The surface covered by this nanobody on its target, a bacterial cupin type-2 domain-containing protein, consists mainly of β-strands and their adjoining loops. It mixes aromatic and aliphatic side chains with polar and charged ones.

Target sequence: MLSVESITSLLISNNGREPGARTNWHTHPKGQVLLVLEGEGWYQEKGKTAQAIKKGDVVNIPDNVEHWHGASADHGLVHVAISNYQGEENVTWLSPVTEEEYDSVH

Starting nanobody sequence: QVQLVETGGGLVQAGGSLRLSCATSGFIYNIDVMGWYRQAPGKERELVASISRGGKAHYADSVKGRFTISRDNAKNTISLEMNSLKPDDTAVYYCNIGDFNGWPSDNWGQGTQVTVSS

Modelled complex:
Amino acid sequence: MLSVESITSLLISNNGREPGARTNWHTHPKGQVLLVLEGEGWYQEKGKTAQAIKKGDVVNIPDNVEHWHGASADHGLVHVAISNYQGEENVTWLSPVTEEEYDSVH
Amino acid sequence: QVQLVETGGGLVQAGGSLRLSCATSGFIYNIDVMGWYRQAPGKERELVASISRGGKAHYADSVKGRFTISRDNAKNTISLEMNSLKPDDTAVYYCNIGDFNGWPSDNWGQGTQVTVSS
């Protein structure tokens, strides 16, 4: 069955976060793009090694991939987030990132 | 600034039921996700259930089939119906809200204690 979903809006936000702050694990049905404006932090897909991110980086997060992102332990992170809707849905929240998980990315 | 107040906790025997409620107040703009978390002594806070603006629910494996999250958009409240409670469900339960980026708010309430006795 081929379905056509209306992608009706581009969500844009500017997010400044303190050192150590991080999202829950989560997914986006229509992906997400992060534009890192300042600071440094981490991006990690479930089952993969974390990727360091810093000012000037662009992160393209595929549809329905479980991931998290956040500031490094020592520095804050400021980023723009761009996401699309699939119908009324733009995000599914999963569990918080544990201290053990966060510390493991070094 | 948003304020979150959890109610409905208590002492219940294993196999029993409880219904938790979460009230929001203050300035709230576009709540993308609401969720219930719990924290047992000595453990980190874990997600129990979340519900999107569109009504799509997600549940932790440990509560799937026993708990039901629901959302009242007119009142900006959420509920958690808990059935077939087990001693392992004993915890302080918290609600929180968040945005499409996966960031929970910094404004946790006091929580509501749920104690399940054998």
């Amino acid at each position: 069955m081929l379905s056509v979903e209306s992608i009706t809006s581009l969500l844009i936000s500017n997010n400044g976060r303190e050192p150590g702050a991080r999202t829950n694990w989560h997914t986006h049905p229509k992906g997400q793009v992060l534009l890192v404006l300042e600071g440094e932090g981490w991006y990690q897909e479930k089952g993969k090694t974390a990727q360091a991110i810093k000012k000037g980086d662009v992160v393209n997060i595929p549809d329905n991939v479980e991931h998290w992102h956040g500031a490094s332990a020592d520095h804050g992170l400021v980023h723009v987030a761009i996401s699309n809707y699939q119908g009324e849905e733009n995000v599914t929240w999963l569990s918080p990132v544990t201290e053990e998980e966060y510390d493991s990315v070094h | 600034q948003v304020q979150l107040v959890e109610t409905g906790g208590g002492l219940v025997q294993a196999g029993g039921s409880l219904r938790l409620s979460c009230a929001t107040s203050g300035f709230i703009y576009n709540i993308d996700v609401m969720g219930w978390y719990r924290q047992a002594p000595g453990k980190e806070r874990e997600l129990v259930a979340s519900i999107s603006r569109g009504g799509k629910a997600h549940y932790a494996d440990s509560v799937k089939g026993r708990f039901t999250i629901s959302r009242d958009n007119a009142k900006n409240t959420i509920s958690l119906e808990m059935n077939s409670l087990k001693p392992d469900d004993t915890a302080v339960y918290y609600c929180n809200i968040g945005d499409f980026n996966g960031w929970p708010s910094d404004n946790w309430g006091q929580g509501t204690q749920v104690t399940v006795s054998s």

Numbering runs sequentially along each chain and follows no antibody scheme. Initially, binder Val33, Tyr37 and Pro104 surround target Trp93, while CDR3 extends across target Leu11, Ser13 and the loop from Ala21 to Asn24. All structures and binding outcomes here are predictions, untested by experiment.

## Candidate 1

Trp103Gln in CDR3 leaves computed binding about level. The tryptophan lies against target Arg17, Ala21, Arg22, Thr23 and His69. Glutamine keeps Arg22 and Thr23 and hydrogen-bonds to Arg17, which may offset its smaller surface. The baseline stays.

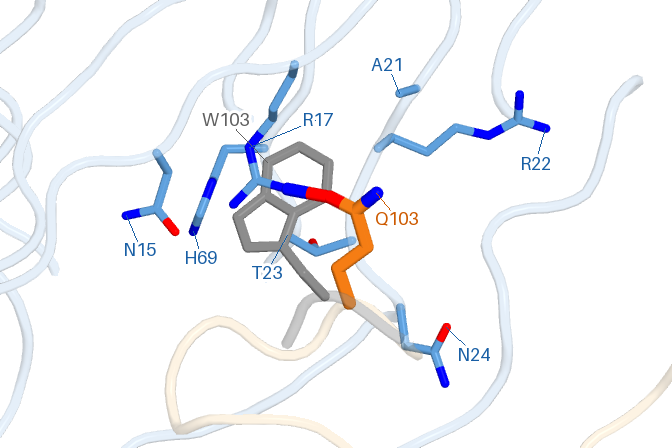
Trp103Gln near target Arg17, Arg22 and His69, with the old side chain gray, the new one orange and target residues blue. In every panel, a dashed line is a polar contact in that particular model; the discussion ignores those that don't recur across predictions.

## Candidate 2

With Gly98Leu/Phe100Ala, the modelled interface deteriorates sharply. In the baseline, binder Gly98 grazes target Trp93, and Phe100 covers a patch including target Leu11, Ala81 and Val91. The variant cannot be placed reliably, so crowding at 98 and lost packing at 100 are only possibilities.

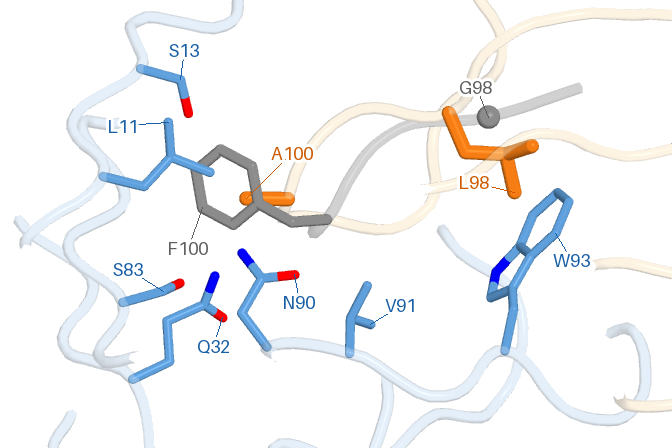
Gly98Leu/Phe100Ala with target Leu11, Val91 and Trp93.

## Candidate 3

Ser50Glu in CDR2 makes little difference to the calculation and is not retained. Serine's hydrogen bond to the target Trp93 backbone gives way to packing against that residue, apparently an even trade.

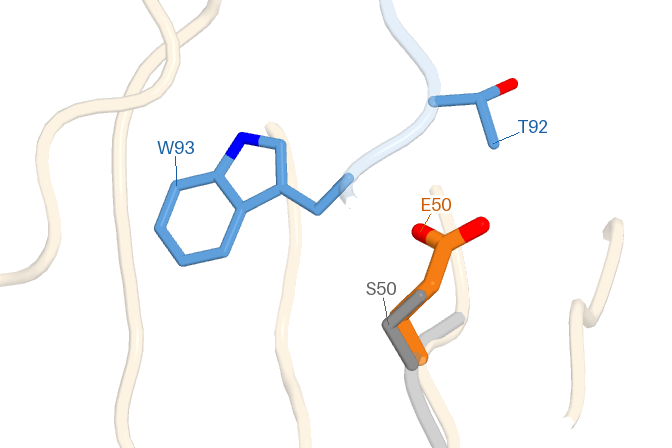
Ser50Glu beside target Thr92 and Trp93.

## Candidate 4

Val33Arg/Ser50Asn is expected to reduce affinity. Both original residues engage target Trp93, and the variant has no dependable bound arrangement. A long, charged arginine may suit valine's nonpolar site poorly, but neither replacement is tested alone.

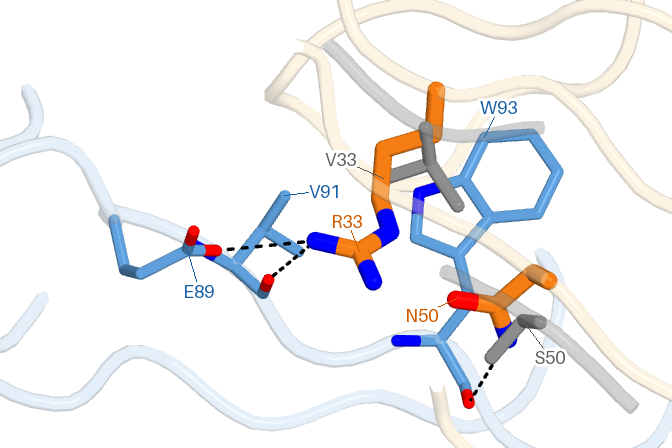
Val33Arg/Ser50Asn with target Glu89, Val91 and Trp93.

## Candidate 5

Ser50Thr has essentially no effect on predicted affinity, and the baseline stands. Threonine preserves the hydroxyl and the hydrogen bond to the target Trp93 backbone. Its added packing there brings no evident benefit.

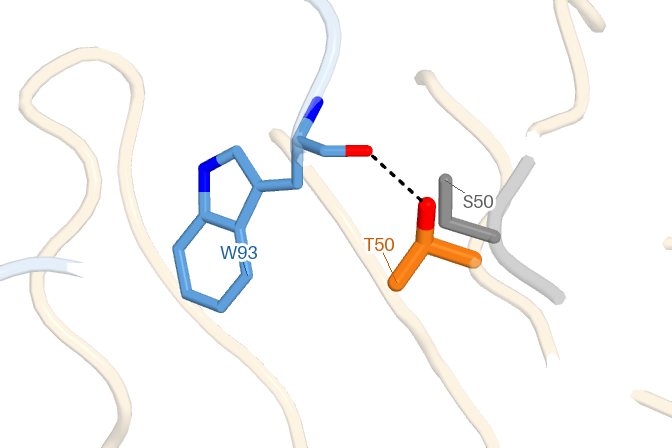
Ser50Thr beside target Trp93.

## Candidate 6

For Gly54Asn/Ile97Leu, computed binding goes down. Binder Asn54 gains a hydrogen bond to target Glu89, which glycine only skims, while position 97 remains marginal to target Trp93. These contacts do not explain the decline; losing glycine's backbone freedom might contribute.

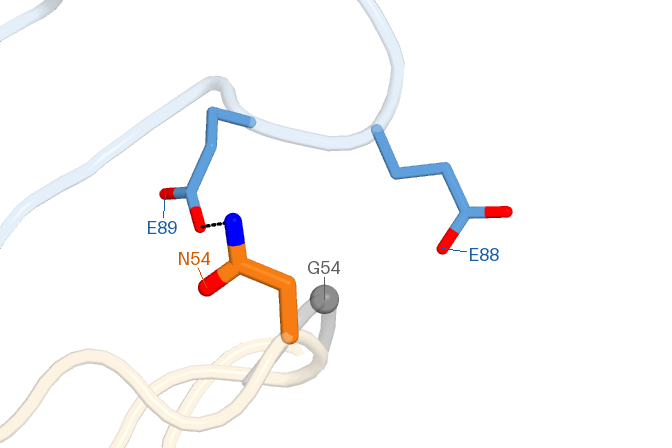
Gly54Asn near target Glu88 and Glu89.

## Candidate 7

Ile97Asn is neither favored nor disfavored by the calculation, and is not kept. Both side chains scarcely reach target Trp93, which probably explains why a switch in polarity matters so little.

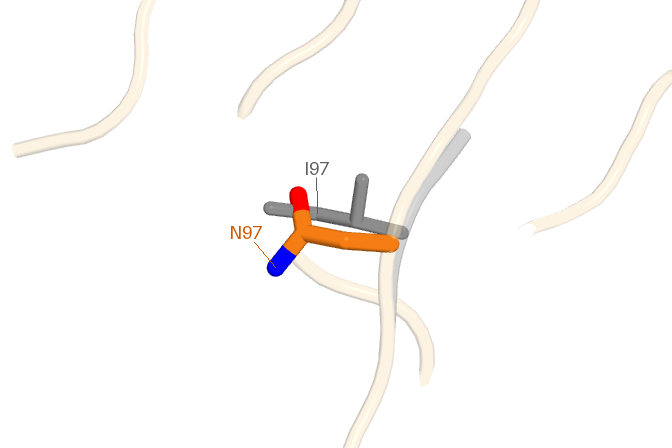
Ile97Asn, with no target residue near enough to draw.

## Candidate 8

Ser50Met/Asn101Lys is strongly disfavored by the calculation, and no trustworthy complex emerges. The replaced side chains form hydrogen bonds, Ser50 to the target Trp93 backbone and Asn101 to target Ser13 and Gln32. Methionine lacks the hydroxyl and lysine may be too long, although their effects cannot be separated.

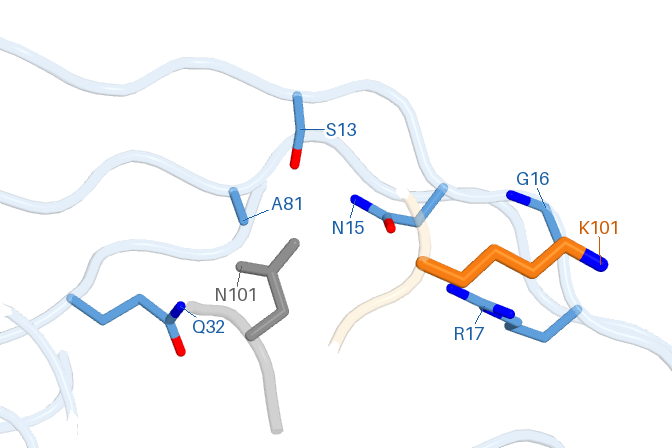
Asn101Lys, laid onto the earlier design's pose, near target Ser13, Asn15 and Gln32.

## Candidate 9

Phe100Asp leaves the modelled interface about as good as the baseline, which remains in place. Of phenylalanine's packing partners, aspartate retains only target Leu11. Tolerance of a small, charged residue suggests that the ring contributes less than its broad footprint implies.

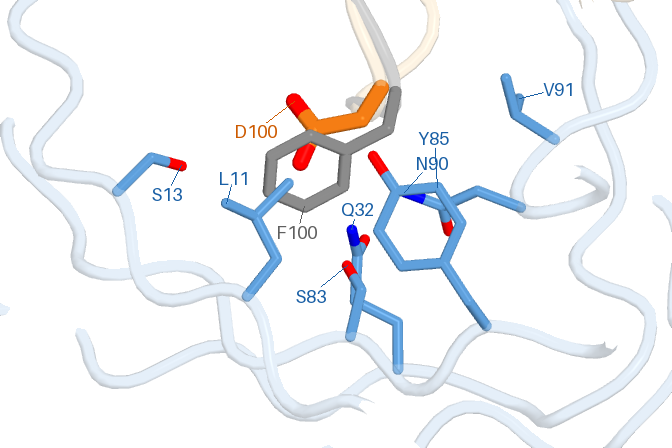
Phe100Asp with target Leu11, Ser83 and Val91.

## Candidate 10

The modelled interface deteriorates with Gly98Thr/Phe100Arg. Binder Thr98 rests against target Trp93, while Arg100 exchanges the aromatic packing for a backbone hydrogen bond to target Asn90. Neighboring CDR3 residues lose backbone hydrogen bonds to target Asn24, His26 and Trp93, suggesting that the pair unsettles the loop.

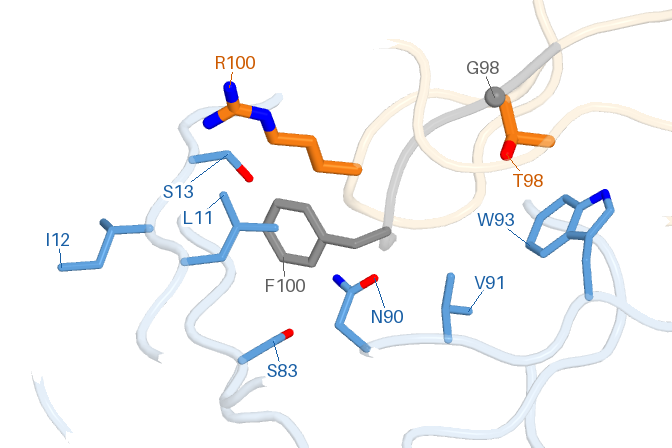
Gly98Thr/Phe100Arg with target Leu11, Asn90 and Trp93.

## Candidate 11

Val33Trp/Trp103Asp is expected to reduce affinity greatly, and its position on the target is uncertain. It adds bulk beside target Trp93 and removes the ring lying along target Arg17, Arg22 and His69. Since glutamine is tolerated at 103, crowding at 33 is plausible, but aspartate could also be responsible.

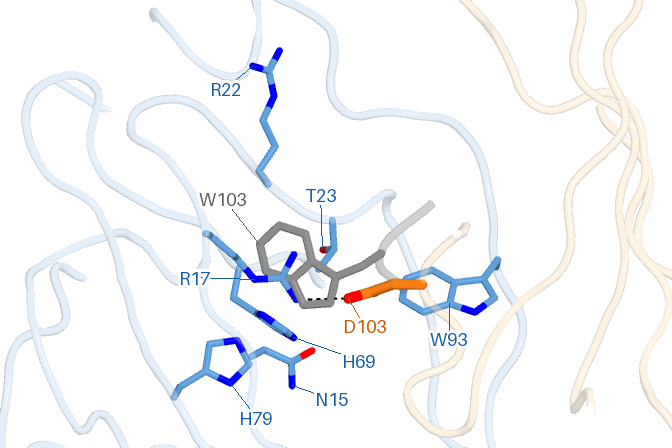
Trp103Asp near target Arg17, Arg22 and His69.

## Candidate 12

With Asn101Tyr, computed binding goes up, and this candidate becomes the baseline. Asparagine's side chain hydrogen-bonds to target Ser13 and Gln32; tyrosine instead bonds to the Ser13 backbone and lies against Ser13, His79 and Ala81. Broader coverage of these strands may outweigh the loss of nearby backbone hydrogen bonds to target Asn24 and Trp93. Binder Val33 also gains contact with target Val91.

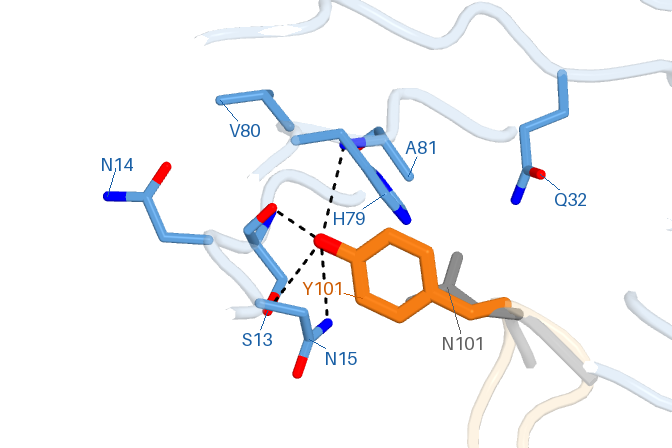
Asn101Tyr with target Ser13, His79 and Ala81.

## Candidate 13

Gly98Phe/Phe100Gln is disfavored by the calculation. Binder Phe98 presses against target Trp93, whereas Gln100 gives up the packing around target Leu11 and Ser83. The nanobody shifts, and its Tyr37 loses target Asn24 and Trp93. The new ring may therefore gain its contact by displacing established ones.

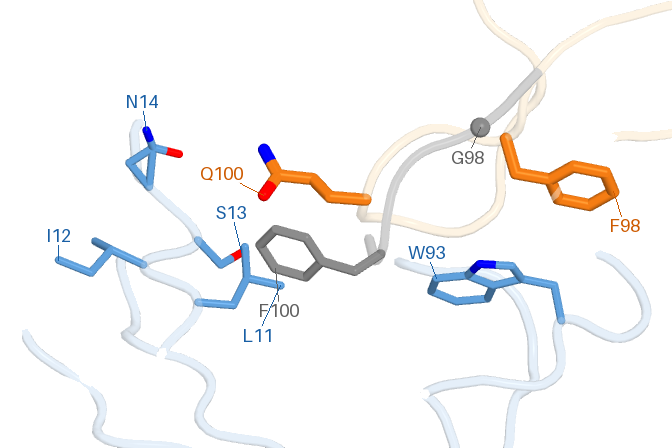
Gly98Phe/Phe100Gln, with the old binder laid onto the new pose, near target Leu11, Ser13 and Trp93.

## Candidate 14

Val33Ile in CDR1 leaves expected affinity about the same, so the baseline is unchanged. Both branched, nonpolar side chains contact target Val91 and Trp93, and the extra carbon appears to fit without adding much.

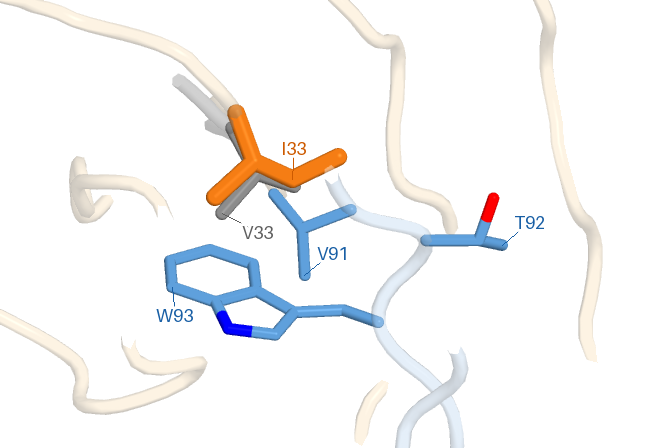
Val33Ile beside target Val91, Thr92 and Trp93.

## Candidate 15

With Val33Ile/Asp99Glu, the modelled interface improves, and both replacements enter the baseline. Binder Ile33 keeps valine's partners. Binder Asp99 only brushes target Val91, and the glutamate makes no persistent contact. Because Val33Ile alone is neutral, the gain seems to require Asp99Glu, alone or in combination. The effect may be indirect: binder Tyr101 now reaches target Ser83 and Asn90, suggesting a rearranged CDR3.

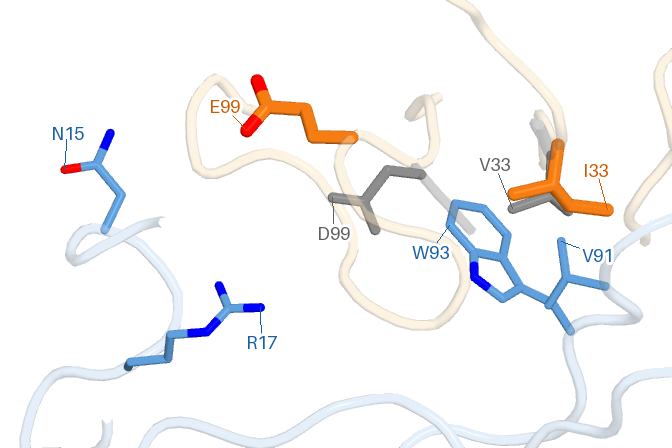
Val33Ile/Asp99Glu with target Asn15, Arg17, Val91 and Trp93.

## Candidate 16

Gly35Asn/Gly102Glu sends computed binding down steeply. Binder position 35 stays marginal to target Trp93, but position 102 loses its backbone hydrogen bond to target Asn24. Binder Tyr37 also loses its packing against target Trp93, and binder Glu44 parts from target Glu99. One or both glycines may provide room needed for the framework to settle.

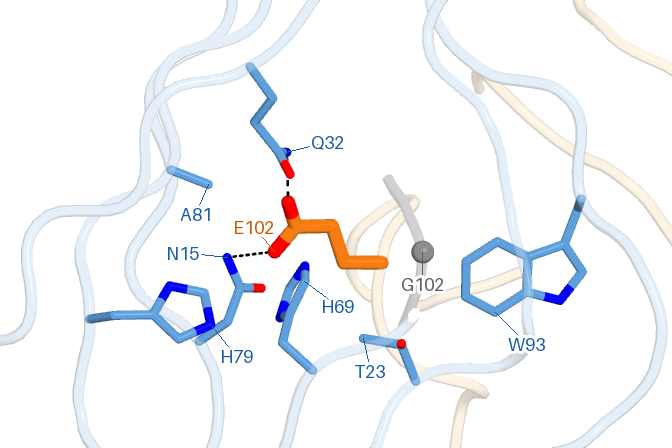
Gly102Glu near target Asn15, Thr23 and Gln32.

## Candidate 17

Asn96His is expected to reduce affinity substantially. Asparagine hardly meets target Trp93, and histidine has no stable target partner. Binder Tyr37 and Glu44 again lose target Trp93 and Glu99, respectively, even as binder Ser50 regains a hydrogen bond to Trp93. The larger ring probably disturbs how the framework sits.

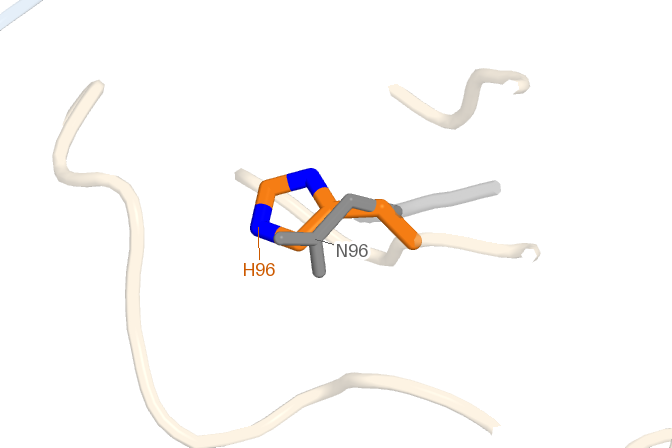
Asn96His, with no target residue within drawing range.

## Candidate 18

Phe100Gly/Tyr101Asn is favored by the calculation and becomes the baseline. Position 100 exchanges packing against target Leu11 and Ser13 for a backbone hydrogen bond to target Ser83. Binder Tyr101, by now lying against target Leu11, His28 and Val91 among others, reverts to asparagine, which hydrogen-bonds to target Ser13 and Asn15 and, through its backbone, Gln32. Binder Glu99 moves against target Leu11. Glycine may let the loop follow the strands more closely, though neither replacement is isolated.

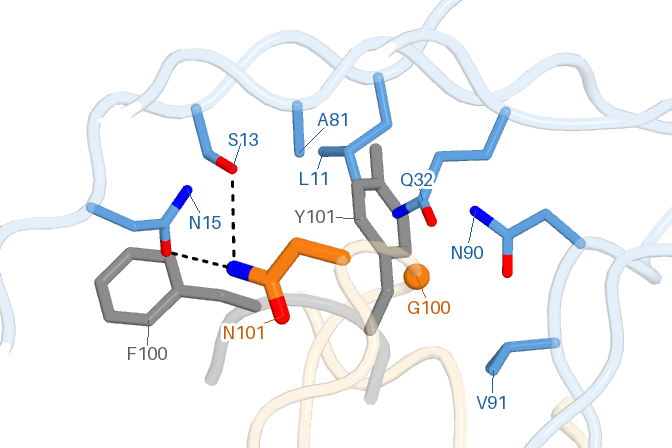
Phe100Gly/Tyr101Asn with target Leu11, Ser13, Asn15 and Gln32.

## The resulting design and the target's preferences

Candidate 18 is the best overall, with a modelled interface far better than at the start. Its net replacements are Val33Ile/Asp99Glu/Phe100Gly.

Final nanobody sequence: QVQLVETGGGLVQAGGSLRLSCATSGFIYNIDIMGWYRQAPGKERELVASISRGGKAHYADSVKGRFTISRDNAKNTISLEMNSLKPDDTAVYYCNIGEGNGWPSDNWGQGTQVTVSS

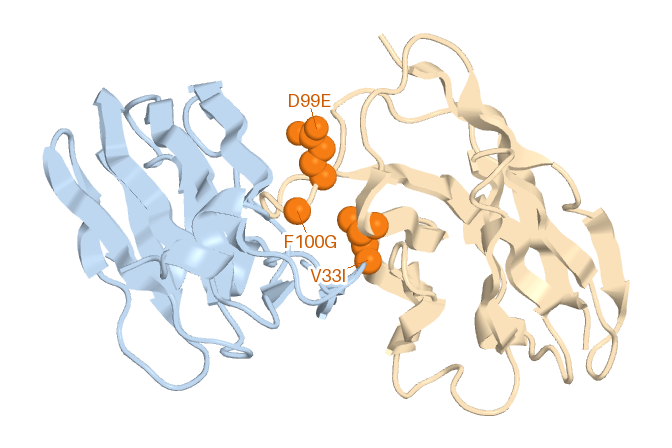
The final complex, with the target pale blue, the binder pale orange and side chains that differ from the start as orange spheres.

The predictions favor enclosing target Trp93 with binder Ile33, Tyr37, Leu47, Ser50 and Pro104. Position 33 suits a medium, branched aliphatic side chain, while 50 accepts serine, threonine or glutamate. Around this core, binder Asn30 and Asp32 hydrogen-bond to target Tyr85, binder Arg53 forms a salt bridge with target Glu88, and binder Glu44 meets target Glu99, although these outer positions are never varied.

In CDR3, the favored combination is glutamate at 99, flexible glycine at 100 and a hydrogen-bonding asparagine at 101, where tyrosine also serves alongside Phe100. Binder Trp103 covers the target loop around Arg22, though glutamine is tolerated in the starting design.

The predictions argue against histidine at binder position 96. Less certainly, because the evidence comes from paired replacements, they also disfavor arginine or tryptophan at 33, lysine at 101, and larger residues in place of the glycines at 35, 54, 98 and 102.